The target was a bacterial dinitrogenase iron-molybdenum cofactor biosynthesis domain-containing protein: MPMRVAIPDWDGHVSPVLDNANRCLLIEIEDGSVIGRETVVLAEGSPSSRALQLVKLRVDVLICCTITHALEAAIASHGVRVIRHICGSVKEVIDAFTVGGMIPQGFIMPGCLRRHREWEPPPE

The starting binder was a 115-residue nanobody: QVQLQESGGGLVQPGGSLRLSCAASGSDFSDLILGWYRQPPGKQREWVATIDEDGETFYADSVKGRFAISRDNAKNTVYLQMNDLKPEDTAVYYCNAVEGGKESWGQGTQVTVSS

Folding the sequences together gives this model.
Amino acid sequence: MPMRVAIPDWDGHVSPVLDNANRCLLIEIEDGSVIGRETVVLAEGSPSSRALQLVKLRVDVLICCTITHALEAAIASHGVRVIRHICGSVKEVIDAFTVGGMIPQGFIMPGCLRRHREWEPPPE
Amino acid sequence: QVQLQESGGGLVQPGGSLRLSCAASGSDFSDLILGWYRQPPGKQREWVATIDEDGETFYADSVKGRFAISRDNAKNTVYLQMNDLKPEDTAVYYCNAVEGGKESWGQGTQVTVSS
């Protein structure tokens, strides 16, 4: 039932390119709260091999900075949601998920730091 | 597989500019995500900038507004324009290319910012 979110981690920053990331932080989110986190190792491999590693870890959402088109397609084909263009501090990304209190099913848009209500249109 | 060769490093005074180039061969350049990293003296290698397959650019906070990454797919070359250089920008700069899970690095080029 918890949502599992993967964030590739390179020395405390979101890995600039997912394709060569060796580590991910996995966070579990339930009822808008982070209820768990762990660091896992990602093995080198083809796009299909790396996509299967994320599926095996039961990842629902992958947050990354950049990702090649080939790897993104492979990951998305398994039903994993990919959120791109999120770069910088892993701590700030996690804080963005938690700053607004309860996190509704769905997402928080980094950089805006606003809570989304599930029926409300996006901010201007 | 992908071969990368940097050029354009050197000694420059604070406030000066340099343009780094990195020529790539051995792969379809348009399929590469390209980046620049640097290793300051006595520190770990750190990310500087990335340009993806679609030309979208991303920067570390420390260089945003001063550095610009660009790519020329016709010349198989990625560039880093470095403006308003500071002593803390002193480092060996490395070109990086990623293609579908494969990573390649250049040999590095020294940038020294000193008065």

The site centred on a target loop, C65 to T68, with H69 and H85 nearby. The binder covered this region with I33 from CDR1 and T50, D52, E53, D54 and F58 from CDR2. Its CDR3 met target V17, D19 and N20, while framework residues Y37 and W47 rested on target P16. Numbering is sequential along each chain and follows no antibody scheme.

None of these binders was made or assayed, and all structures and binding effects were computed.

## Mutant 1: D52G

Carrying D52G, the binder formed a weaker predicted interaction than the starting design, which remained the parent sequence. In CDR2, D52 had rested against target T66. The mutant could not be placed reliably, perhaps because glycine removed that support and made the loop more flexible.

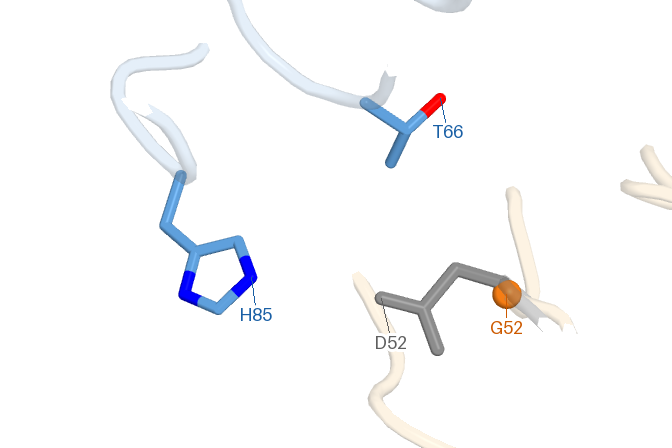
D52G overlaid on the parent pose near target T66 and H85, with the old residue gray, the new orange and the target blue. These views use one predicted model apiece and draw its polar contacts as dashes; the text counts only contacts that most of the models share.

## Mutant 2: G100I

Adding G100I was predicted to make binding much tighter. The CDR3 glycine had only grazed the target, whereas isoleucine lay against target P47 and A70, plausibly burying a small nonpolar patch. Binder D52 also gained a hydrogen bond to target H85, and binder E56 settled against that histidine. This mutant became the parent sequence.

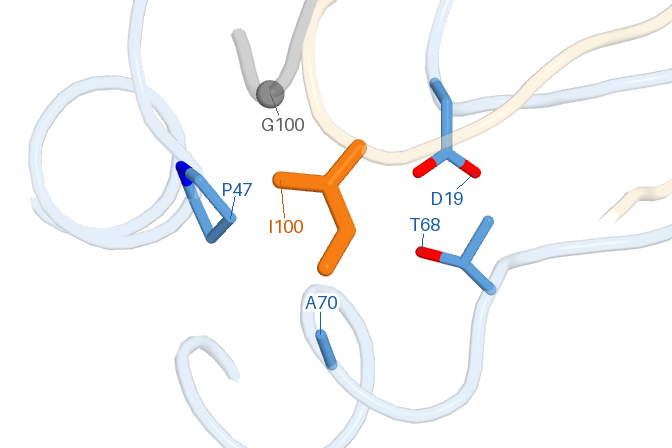
G100I beside target D19, P47, T68 and A70.

## Mutant 3: Y59F, E103Q

Introducing Y59F and E103Q decreased the computed affinity. In CDR2, F59 lacked the tyrosine's faint contacts with target G111 and L113, while Q103 in CDR3 kept the hydrogen bond to target N20. A hydroxyl and a charge were gone, but the contacts offered little explanation.

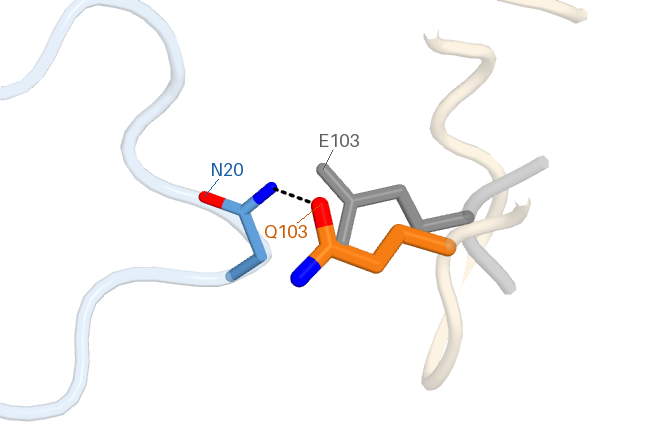
E103Q beside target N20.

## Mutant 4: I33N, T57E, F58Y, V98Y

With I33N, T57E, F58Y and V98Y, the binder's modelled hold loosened greatly, and no dependable pose emerged. Binder I33 and V98 had both touched target V17, and F58 had covered target C65, T66, H85, C87 and L113; binder T57 was peripheral. Added polarity or bulk may have spoiled the close fit, though no edit could be singled out.

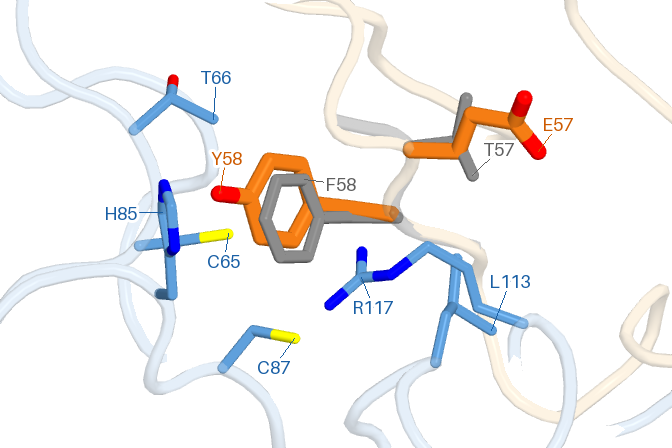
F58Y and T57E overlaid on the parent pose near target C65, T66, H85, C87 and L113.

## Mutant 5: D54N, E103N

The complex containing D54N and E103N was predicted to be far less tight than that of the parent sequence. Binder D54 had hydrogen-bonded to target H69 and formed a salt bridge with R84, but neutral N54 merely brushed H69. Hydrogen bonds from binder 103 to target N20 and from binder D52 to target H85 also disappeared. Together, these polar losses probably accounted for the decline.

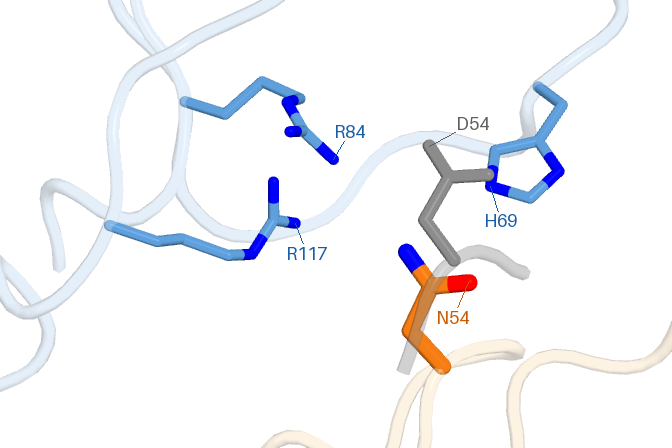
D54N near target H69, R84 and R117.

## Mutant 6: D54L, E56Y, V98L, I100Q

What D54L, E56Y, V98L and I100Q did to predicted binding was weaken it sharply. Binder Y56 and L98 kept their predecessors' partners, but L54 could not make the polar bonds to target H69 and R84, and Q100 lost target P47. The pose shifted, parting binder I33 from target V17. Binder E53 lost its bond to the H69 backbone, and new links from E53 and D61 to target R84 and H13 evidently did not compensate.

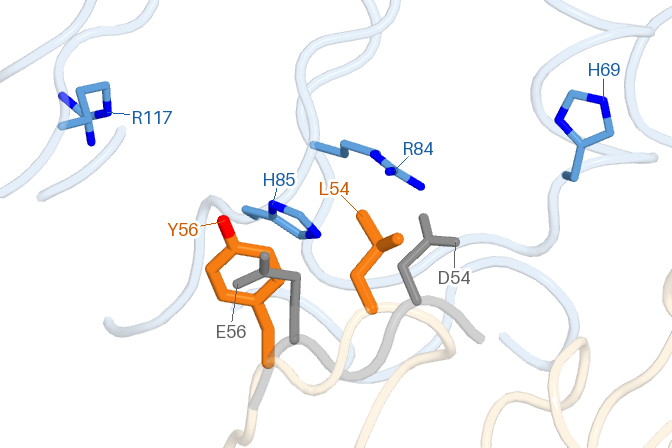
E56Y and D54L near target H69, R84 and H85.

## Mutant 7: I33M, E56K, Y59R, E103P

Carrying I33M, E56K, Y59R and E103P, the binder formed a far weaker modelled interaction. M33 and K56 kept the same target neighbours, but proline lacked the hydrogen bond to target N20. As the pose shifted, binder D52 left target T66 and H85, and binder V98 left target V17. Added positive charge or a distorted CDR3 backbone could have contributed.

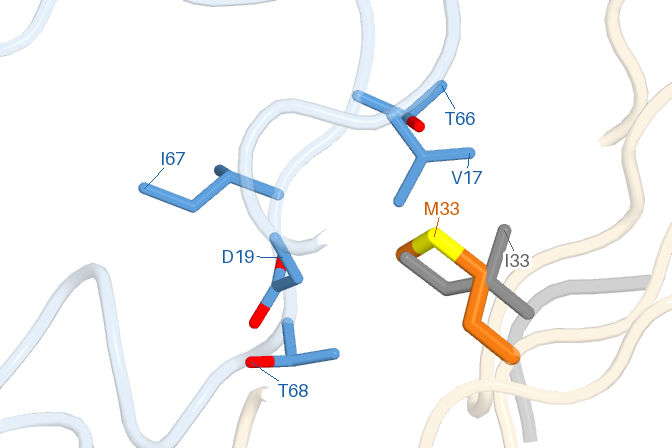
I33M among target V17, T66, I67 and T68.

## Mutant 8: I33L, D52F

Adding I33L and D52F was expected to make binding much weaker, and left the pose uncertain. Both original residues had leaned on target T66. Phenylalanine could not reproduce the aspartate's hydrogen bond to target H85, and its bulk, or leucine's different branching, may have crowded the central target loop.

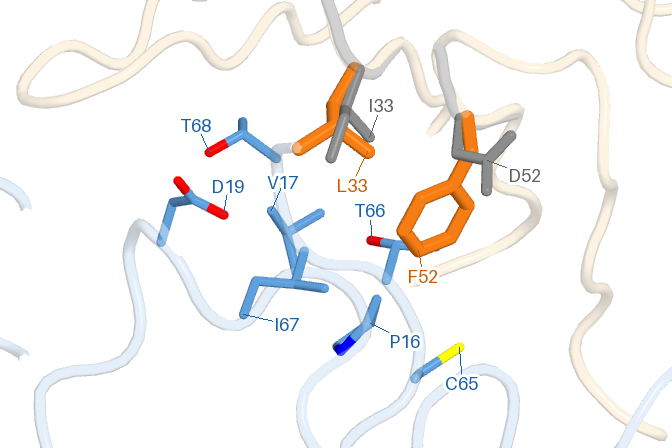
I33L and D52F overlaid on the parent pose near target V17, T66, I67 and T68.

## Mutant 9: E56G, T57A, F58W, Y59M

Introducing E56G, T57A, F58W and Y59M into CDR2 lowered the predicted affinity. W58 retained most of the phenylalanine's contacts, exchanging target L113 for C112. G56 lost target H85, and positions 57 and 59 lost their glancing contacts. The larger ring seemed to fit, but its effect could not be separated from those of its neighbours.

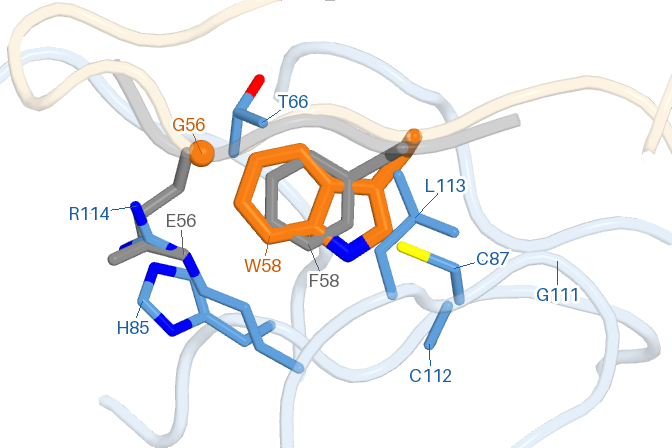
F58W and E56G near target T66, H85, C87, C112 and L113.

## Mutant 10: F58M, V98R

With F58M and V98R, the computed hold loosened greatly, leaving no trustworthy pose. Methionine removed the flat ring that had covered target C65, H85 and C87. Arginine put a long, charged chain where valine had fitted against target V17 and D19. Either change could have disrupted the interface.

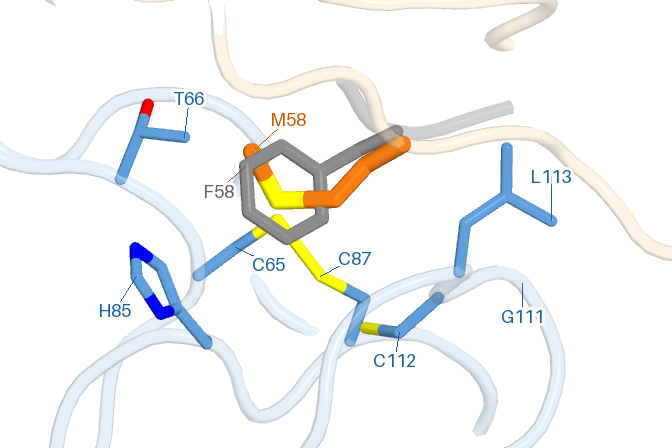
F58M near target C65, T66, H85 and C87.

## Mutant 11: I100F

The complex with the I100F mutant was modelled as much less tight. The binder adopted a different pose, with F100 against target K56 instead of P47 and A70. This lone edit suggested that the original patch could not accommodate an aromatic ring, however hydrophobic.

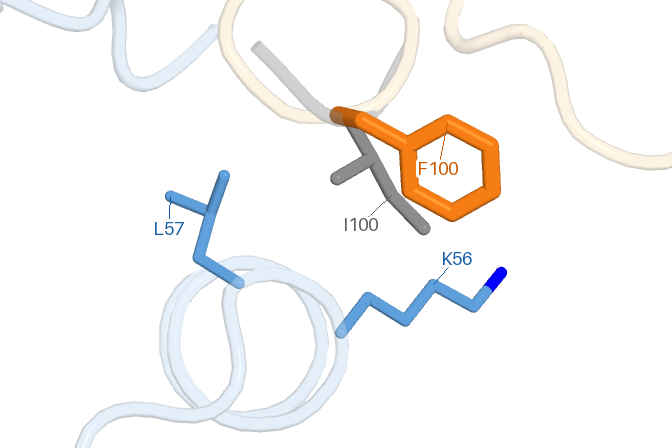
I100F near target K56 and L57, with the parent binder overlaid on the new pose.

## Mutant 12: E56D, E103D

What E56D and E103D did to predicted binding was strengthen it. Each edit kept the charge and removed one methylene. Binder D56 now only skimmed target H85, D103 kept its hydrogen bond to target N20 without close packing, and D52 lost its bond to H85. These sparser contacts did not explain the gain. Both edits entered the parent sequence.

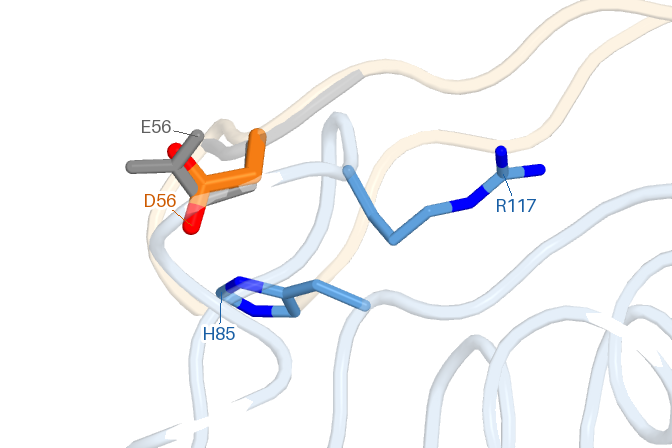
E56D near target H85 and R117.

## Mutant 13: D54Y

Carrying D54Y, the binder formed a weaker predicted interaction than the new parent sequence. Tyrosine replaced the hydrogen bond to target H69 with marginal contacts to H69 and R84, and binder E53 no longer lay snugly against H69. A short acid appeared better suited to this polar corner.

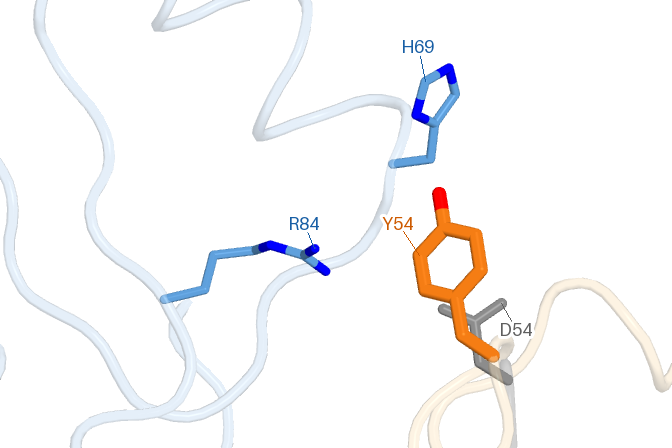
D54Y beside target H69 and R84.

## Mutant 14: D56Y, D103E

Adding D56Y and D103E was expected to make little difference to binding. In a shifted pose, Y56 lay against target H85, E103 regained close contact with target N20, and binder D52 recovered its hydrogen bond to H85. The added contacts brought no clear benefit, and the parent sequence was retained.

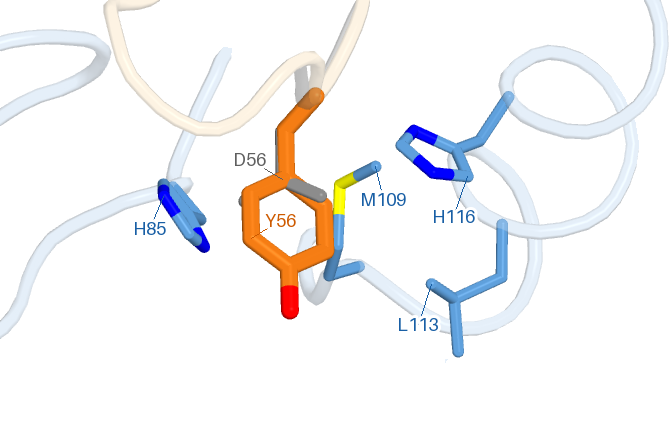
D56Y near target H85, M109, L113 and H116, with the parent binder overlaid on the new pose.

## Mutant 15: D28I, G55S, I100A, K102S

Introducing D28I, G55S, I100A and K102S increased the computed affinity. A100 kept target P47 but lost A70, suggesting that a methyl group sufficed here. Binder positions 28, 55 and 102, one in each CDR, made no lasting target contact before or after, so the gain went unexplained. All four edits joined the parent sequence.

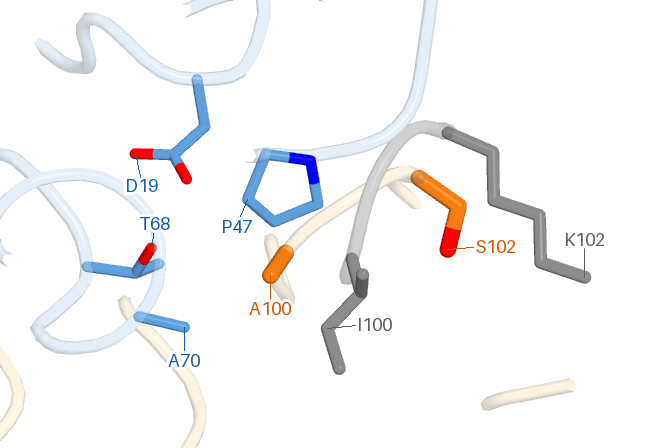
I100A and K102S with target D19, P47, T68 and A70.

## Mutant 16: T57A, A100P, S102G, D103E

With T57A, A100P, S102G and D103E, the modelled hold was essentially unchanged. P100 reached target T68 and A70 as well as P47, and E103 added packing to the hydrogen bond with target N20. Binder positions 57 and 102 stayed clear of the target. The edits seemed tolerated together but were not carried forward.

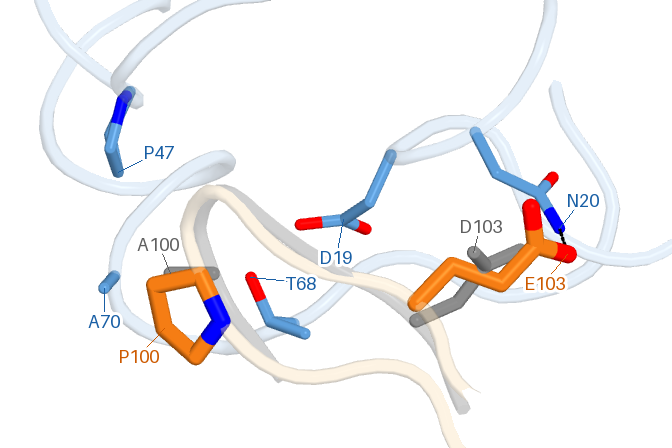
A100P and D103E near target N20, P47, T68 and A70.

## Mutant 17: N96Q

The complex with the N96Q mutant was predicted to be about as tight as before, and the parent sequence stood. The CDR3 asparagine had grazed target N20, and the longer amide brushed V17 too, while binder W47 gained contact with target H13. Position 96 was probably too lightly engaged for this conservative edit to matter.

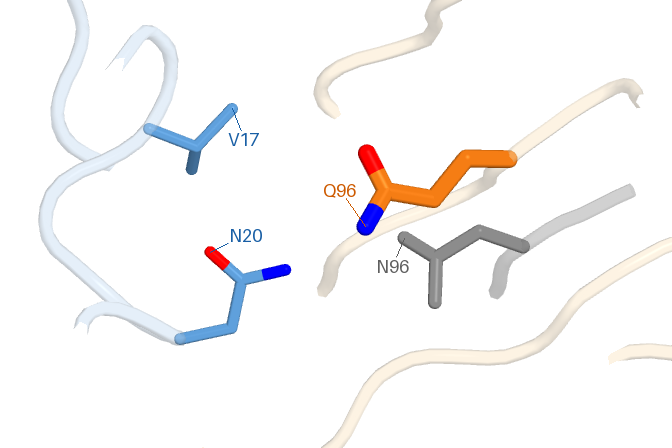
N96Q beside target V17 and N20.

## Mutant 18: D54P

What D54P did to computed binding was weaken it severely, with no reliable placement of the binder. In this parent sequence, D54 had both a hydrogen bond to target H69 and a salt bridge to R84. Proline's side chain could supply neither, and its ring may also have bent CDR2.

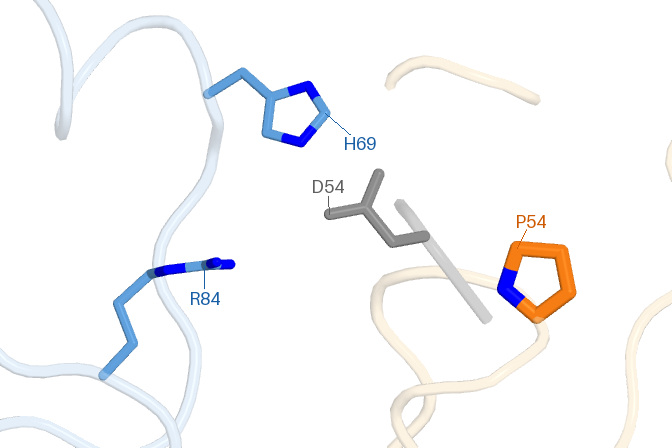
D54P overlaid on the parent pose near target H69 and R84.

## What the predictions favoured

Mutant 15 was the best design, with far stronger predicted binding than the start, from which it differed by D28I, G55S, E56D, G100A, K102S and E103D.

Its sequence was: QVQLQESGGGLVQPGGSLRLSCAASGSIFSDLILGWYRQPPGKQREWVATIDEDSDTFYADSVKGRFAISRDNAKNTVYLQMNDLKPEDTAVYYCNAVEAGSDSWGQGTQVTVSS

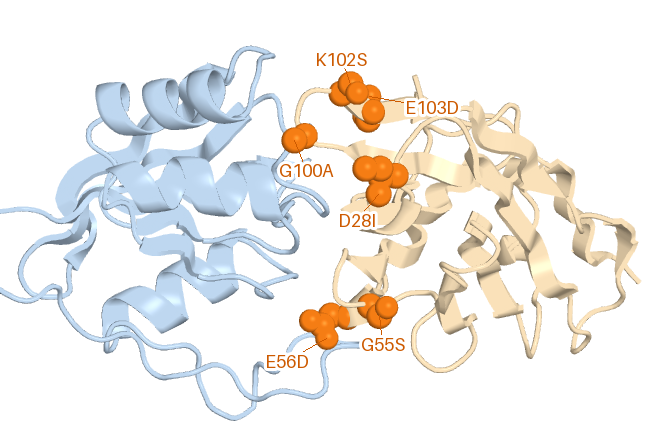
The final complex, with the target pale blue, the binder pale orange and side chains changed from the start as orange spheres.

The predictions favoured a close-fitting nonpolar core. Binder I33 lay on target V17 and T66 to T68, F58 on target C65, T66, H85 and C87, and V98 on target V17 and D19. Framework aromatics Y37 and W47 covered target W10 and P16. Every mutant altering binder 33, 58 or 98 fared worse, although each carried several edits.

Around that core, the models preferred acidic binder residues. Single edits supported D52 beside target T66 and especially D54 facing target H69 and R84, while binder E53 bonded to the H69 backbone. Binder D56 finally hydrogen-bonded to target H85, though tyrosine seemed tolerated there, and either acid served at binder 103 opposite target N20.

At binder 100, the predictions favoured a small or medium nonpolar residue against target P47, such as alanine, proline or isoleucine. They argued against glycine or phenylalanine there, against removing the acids at binder 52, 54 and 103, and against assuming that more contacts meant tighter predicted binding.